Interviewer: A phenylalanine stands out on a loop of our target, the methylated-DNA--protein-cysteine methyltransferase from leotiomyceta. We start with a helical minibinder of 63 residues.

Target: MHDPQRVYTHLLCIPAGAVTSYAILARQLSSSPRAVGGALRKNPYAPKVPCHRVIAANGFVGGFMGDWQKAPSGINQSKKLDLLKAEGVDFTPEGKLIEKEHVWFKGPWKR

Starting binder: MEEIVREAAEFFEDEEDIIEELIFQIEETLATGAGLSPERRRELRELLREGRRLLREYRRENQ

The two are predicted to dock like this:
Amino acid sequence: MHDPQRVYTHLLCIPAGAVTSYAILARQLSSSPRAVGGALRKNPYAPKVPCHRVIAANGFVGGFMGDWQKAPSGINQSKKLDLLKAEGVDFTPEGKLIEKEHVWFKGPWKR
Amino acid sequence: MEEIVREAAEFFEDEEDIIEELIFQIEETLATGAGLSPERRRELRELLREGRRLLREYRRENQ
Repeated sequence: MHDPQRVYTHLLCIPAGAVTSYAILARQLSSSPRAVGGALRKNPYAPKVPCHRVIAANGFVGGFMGDWQKAPSGINQSKKLDLLKAEGVDFTPEGKLIEKEHVWFKGPWKR
Repeated sequence: MEEIVREAAEFFEDEEDIIEELIFQIEETLATGAGLSPERRRELRELLREGRRLLREYRRENQ
């Protein structure tokens, strides 16, 4: 069962400077990473509804291990990276998250 | 695969969720993979097979 609107309301819980993963968000929604990815690609409210704050669980901002294929968001990959960097979320040149305290958002998921 | 899962598990509670997402990420990369070398495509397919096997293993053991 997928409902893109539930995805978008949950995205609003993620503050600037934090990210979550497709896995975390899918678990919260009782959904799948594929369904979440679909909703992110269709997001007509980006970046106000911050689909750019969802990255892969292994820390890569786009593509498997930096393969830079398709970003499942309402914005292109380059813009996603720019938005995250402006929010204080840093990545290596390969696109891997530079981990710091509290960067991974796991809740609370209330509005 | 197992190494990738282990690294990610330092930040997540459930390895099953991590494996499911990594499978998704590999599938999406392969589906859009006009720019992948034959070597990289083969490597990704091997990782995908390993991930699917590992997911079945974790689901079986979580009973």

How does the binder meet that ring?

Designer: The ring is the target's F64, and the binder's I26, T29, L44 and L47 gather against it. The binder's second helix also runs past target Y22, A23 and P33. Every structure and outcome here is computed, with a prediction rather than an assay deciding each verdict. Each round mutates the parent sequence, the best binder so far, and is compared with it.

Interviewer: The first round changes E to Y at position 21 and T to Y at position 32. What happens?

Designer: The pair is computed to be unfavorable. Binder E21, in the second helix, hydrogen-bonds to the backbone of target A23 and A57, while binder T32 only grazes target Q69. The variant has no reliable placement. Losing the acid at 21 is a plausible cause, but the mutations aren't separated.

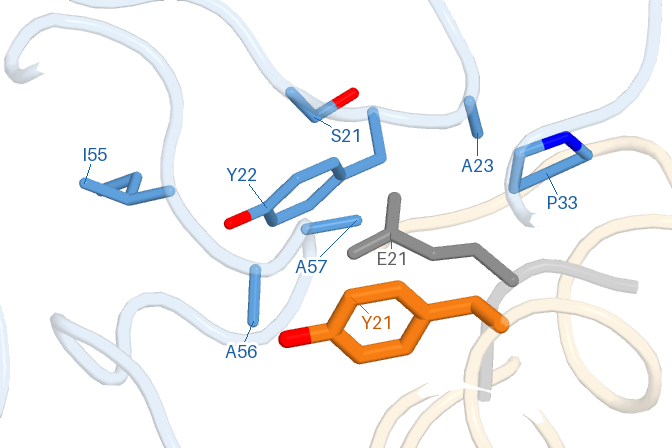
E to Y at position 21 near target Y22, A23 and A57, with the old side chain gray, the new one orange and target residues blue. Throughout, dashed lines are the polar contacts of just the one model drawn; the text follows the consensus of the predictions, so the two can differ.

Interviewer: What about E to F at position 21, with I to F at position 26?

Designer: That underperforms in silico, and the complex is again uncertain. Phenylalanine's side chain cannot accept hydrogen bonds as glutamate does, and a ring at 26 might crowd target F64, where isoleucine rests.

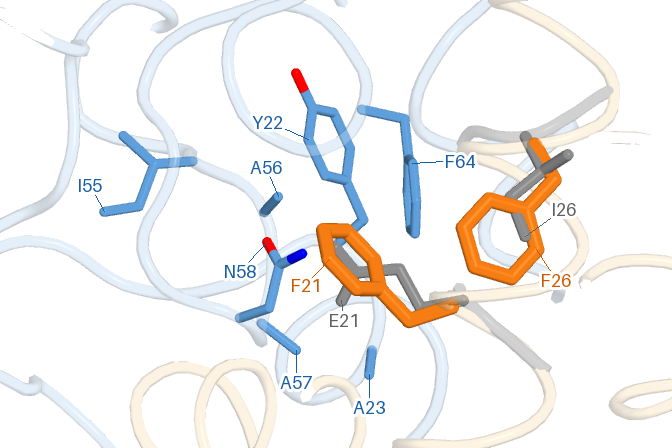
E to F at position 21 and I to F at position 26, laid onto the parent's pose near target Y22, A57 and F64.

Interviewer: And F to I at position 11, with E to L at position 20?

Designer: These are predicted to be tolerated, with no real gain, so the parent stays. In the first helix, isoleucine keeps the contact with target W104 and the backbone hydrogen bond to target K106, but leaves target E99. Leucine at 20 only brushes target P33, which glutamate lay against.

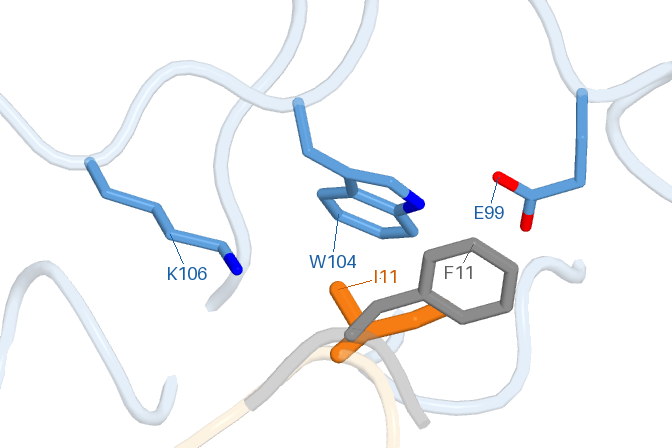
F to I at position 11 beside target E99, W104 and K106.

Interviewer: How does F to V at position 12 fare with F to T at position 24?

Designer: Predicted affinity is lower. Binder F12, in a loop, touches target S21, I24, A57 and W104. Binder F24, in the second helix, covers target Y22, P33 and R34. Shrinking both presumably sacrifices nonpolar contact, though the variant cannot be placed with confidence.

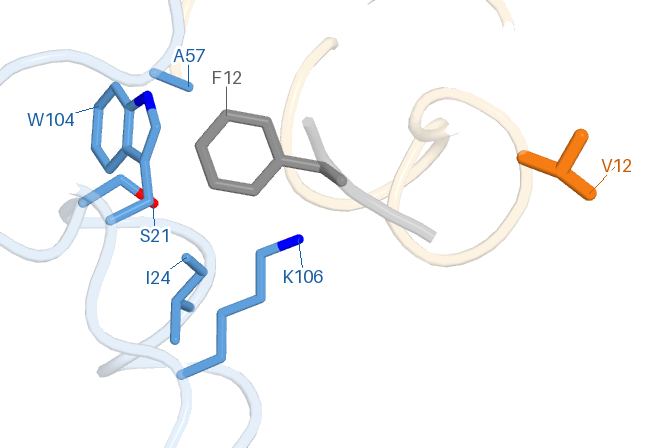
F to V at position 12, laid onto the parent's pose near target I24, A57 and W104.

Interviewer: Next come E to I at position 20 and T to S at position 29.

Designer: The calculation is about neutral on them, and neither is kept. Isoleucine still meets target P33. Serine gives up threonine's packing against target F64 and D67 but retains the hydrogen bond to the F64 backbone, suggesting that a hydroxyl suffices here.

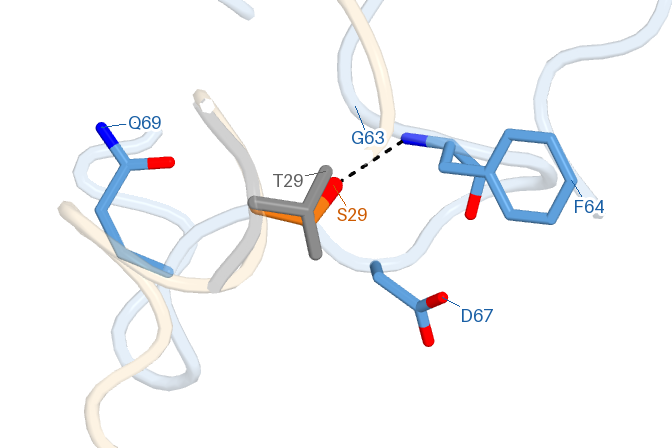
T to S at position 29 beside target F64 and D67.

Interviewer: What does I to L at position 4 do?

Designer: Predicted affinity is essentially unchanged, so the parent stands. Leucine in the first helix keeps target M65 and also reaches F64, while binder E28 loses its salt bridge to target R34. Either hydrophobic shape seems to fit.

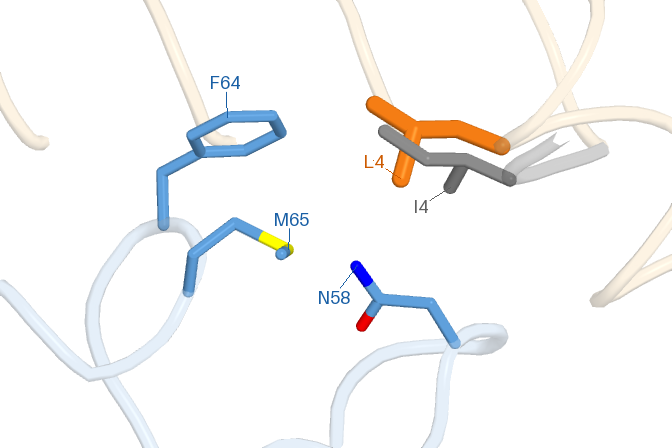
I to L at position 4 beside target F64 and M65.

Interviewer: And F to Q at position 12, with E to M at position 21?

Designer: The combination is disfavored by the calculation, and no dependable complex emerges. Glutamine replaces a ring that touches target W104. Methionine has roughly glutamate's reach but lacks its carboxylate, so the bonds to the target backbone are probably lost.

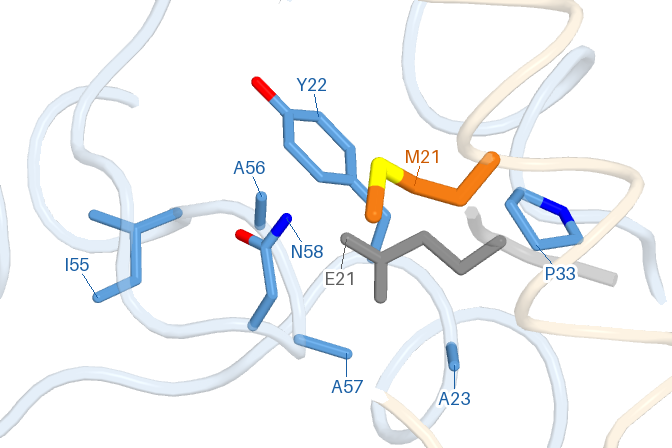
E to M at position 21 near target Y22, A23 and A57.

Interviewer: What about D to L at position 17?

Designer: It outperforms in silico and becomes the parent sequence. Aspartate, early in the second helix, forms a salt bridge with target R27. Leucine instead nestles against target A23, R27 and P33. Alanine, proline and arginine's carbon stem offer a nonpolar surface, and covering it seems worth more than the charge pair. Other contacts shift too: binder F24 gains target G37, and binder F12 leaves target S21.

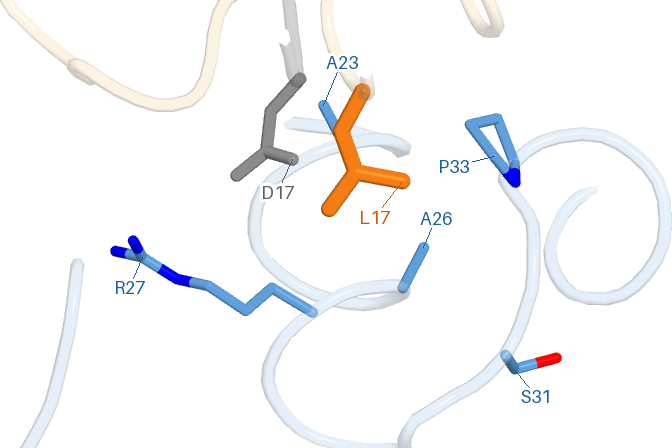
D to L at position 17 beside target A23, R27 and P33.

Interviewer: Now F to Y at position 24, with R to N at position 40?

Designer: Together they are predicted to be severely damaging, leaving no trustworthy pose. Tyrosine adds a hydroxyl to a ring that sits against target Y22, R34 and G37. Asparagine, in the third helix, cannot replace arginine's salt bridge to target D67. Either could be responsible.

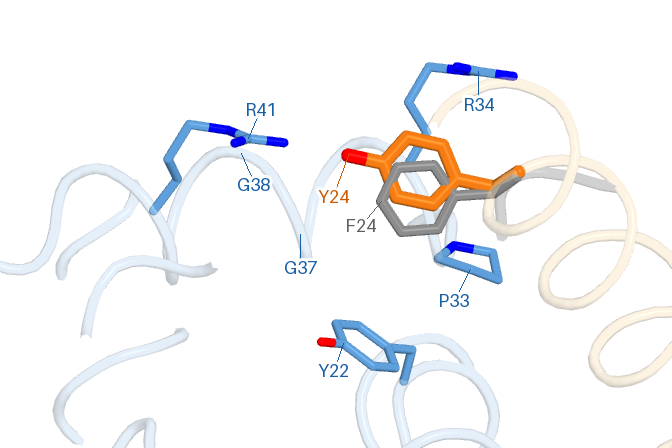
F to Y at position 24, laid onto the parent's pose near target Y22, R34 and G37.

Interviewer: And E to I at position 21, with E to A at position 28?

Designer: Predicted affinity is far lower, and the binder's placement is unresolved. Isoleucine's side chain cannot hydrogen-bond to the backbone of target A23 and A57, and alanine removes the second helix's salt bridge to target R41.

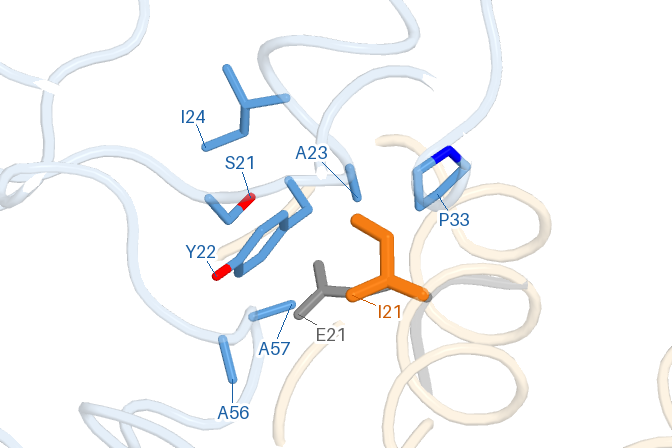
E to I at position 21, laid onto the parent's pose near target Y22, A23 and A57.

Interviewer: What happens with F to D at position 12 alone?

Designer: It is predicted to be tolerated, but isn't adopted. In this parent, the ring lies against target A23, I24 and R27, and aspartate retains only I24. The ring therefore appears dispensable, which casts suspicion on the accompanying mutations in the earlier pairs involving this position.

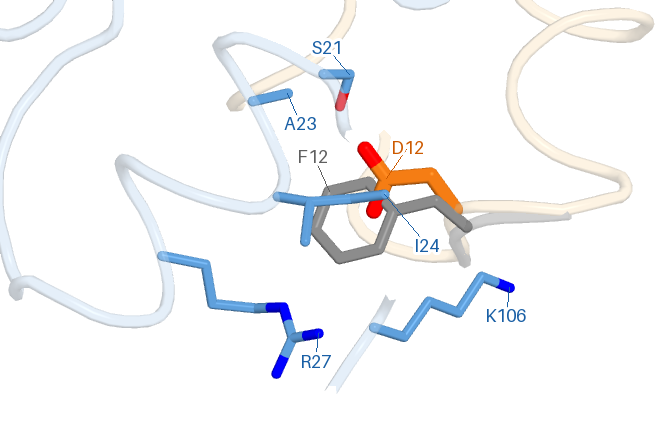
F to D at position 12 near target A23, I24 and R27.

Interviewer: How about E to D at position 21, with T to Y at position 32?

Designer: This pair is favored by the calculation, and both enter the parent sequence. Aspartate keeps the hydrogen bonds to the backbone of target A23 and A57 and adds Y22's. The shorter acid may fit those groups more closely. Tyrosine gives up threonine's bond to the target K70 backbone and only skims that region. The contacts point toward aspartate, though neither mutation is isolated.

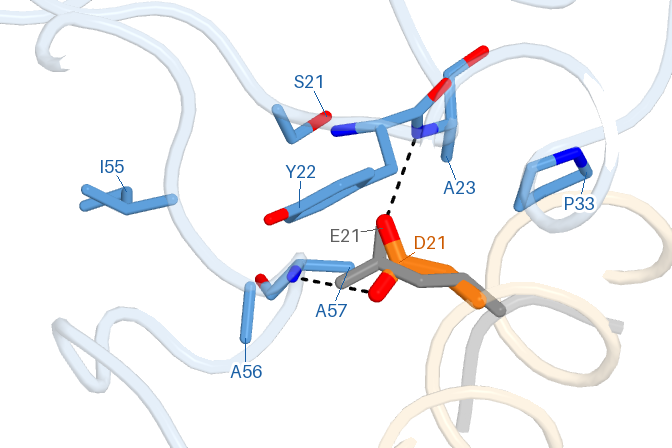
E to D at position 21 beside target Y22, A23 and A57.

Interviewer: Then F to V at position 11, with D to S at position 14?

Designer: They underperform in silico. Valine preserves the contact with target W104 and the backbone bond to K106. Serine in the loop, like aspartate, scarcely reaches target R27. Binder F12 moves from target A23 and R27 toward A57 and W104, but the contacts don't clearly explain the decline.

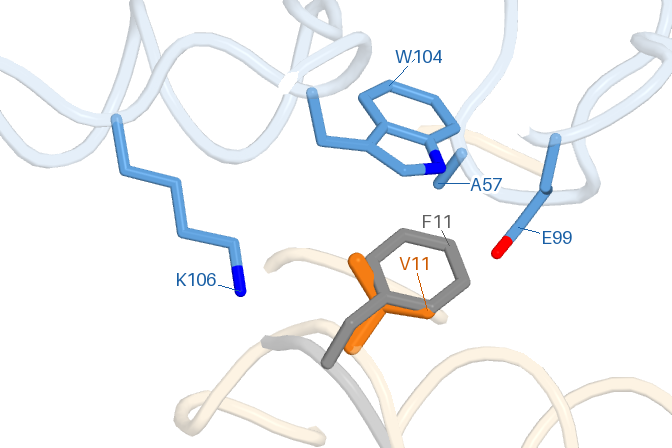
F to V at position 11 beside target W104 and K106.

Interviewer: What of F to I at position 24, with E to D at position 28?

Designer: That is computed to be unfavorable. Isoleucine keeps target Y22 and R34 but trades G37 for P33. Aspartate loses the salt bridge to target R41, probably because it is too short. Both could contribute.

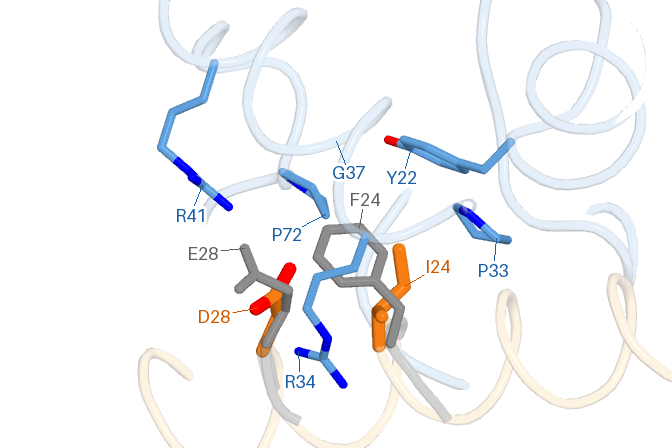
F to I at position 24 and E to D at position 28 near target Y22, R34, G37 and R41.

Interviewer: And F to W at position 12?

Designer: Predicted affinity is lower. Tryptophan keeps target I24, leaves A23 and R27, reaches W104 and K106, and hydrogen-bonds to the A57 backbone. Meanwhile, binder L17 loses target P33, and binder I18 loses target A57. The larger ring may win its contacts by unsettling the second helix.

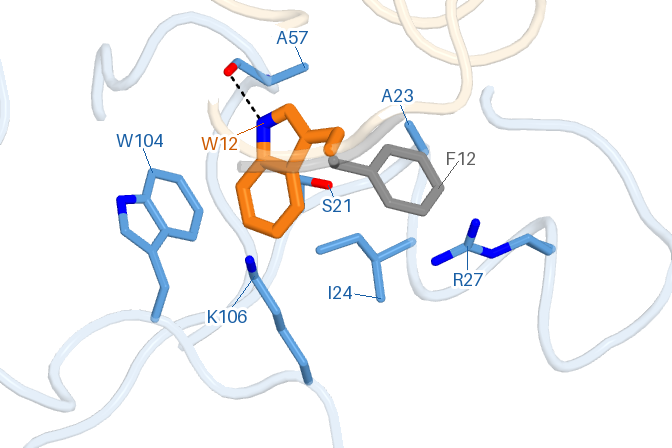
F to W at position 12 beside target I24, A57, W104 and K106.

Interviewer: What does F to R at position 24 do?

Designer: It is strongly disfavored by the calculation, with no credible docking. Phenylalanine rests against target Y22, R34 and G37. Arginine removes that aromatic face and would put positive charge beside R34, so poorer packing and repulsion are both plausible.

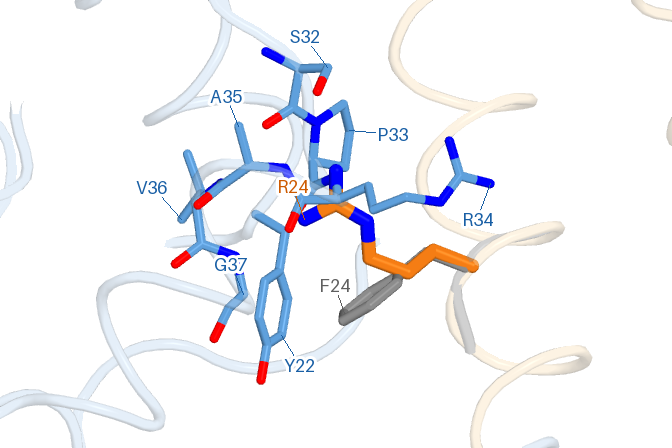
F to R at position 24, laid onto the parent's pose near target Y22, R34 and G37.

Interviewer: And F to I at position 11, with A to G at position 34?

Designer: These are predicted to be advantageous, and both are kept. Isoleucine maintains phenylalanine's contacts with target W104 and K106. Glycine, in a binder loop, loses alanine's backbone hydrogen bond to target K70 and only grazes K70 and P72. The contacts don't account for the gain, and neither mutation can claim it alone.

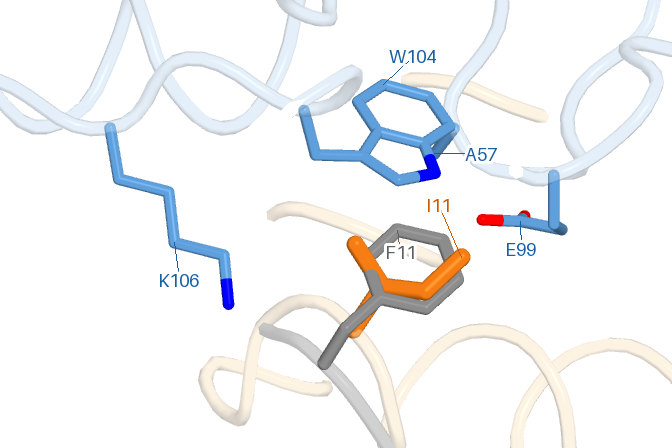
F to I at position 11 beside target W104 and K106.

Interviewer: Which design comes out best overall?

Designer: That latest one, which carries I11, L17, D21, Y32 and G34. It far outperforms the start in silico, and its modelled interface is confident.

Final binder: MEEIVREAAEIFEDEELIIEDLIFQIEETLAYGGGLSPERRRELRELLREGRRLLREYRRENQ

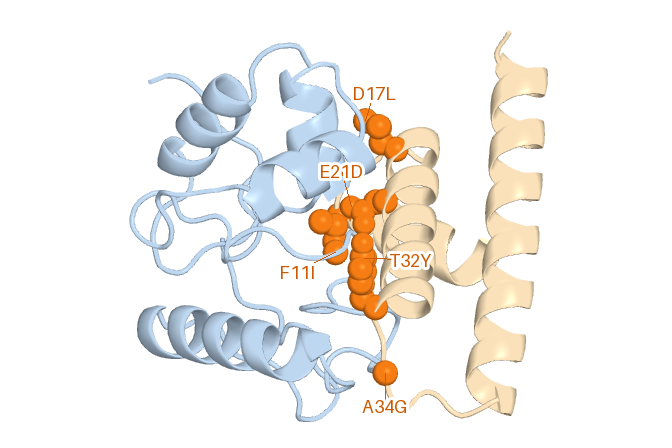
The final complex, with the target pale blue, the binder pale orange and side chains that differ from the start as orange spheres.

Interviewer: So what does this target want from a binder?

Designer: The predictions favor a second helix with leucine at 17 over target A23, R27 and P33, and an acid at 21 bonding to the backbone of target Y22, A23 and A57. The best design uses aspartate there. They also favor phenylalanine at 24 against target Y22, R34 and G37, and glutamate at 28 reaching target R41, though that glutamate is only ever changed alongside other mutations.

Around target F64, the best model retains hydrophobic binder residues at 22, 26, 44 and 47, a hydroxyl at 29, and arginine at 40 paired with target D67. Isoleucine at 11 serves against target W104, while binder positions 4 and 20 allow some variation.

The calculations argue against tryptophan at 12 and especially arginine at 24. Every variant that loses the acid at 21 or the phenylalanine at 24 is disfavored, so avoid giving up either.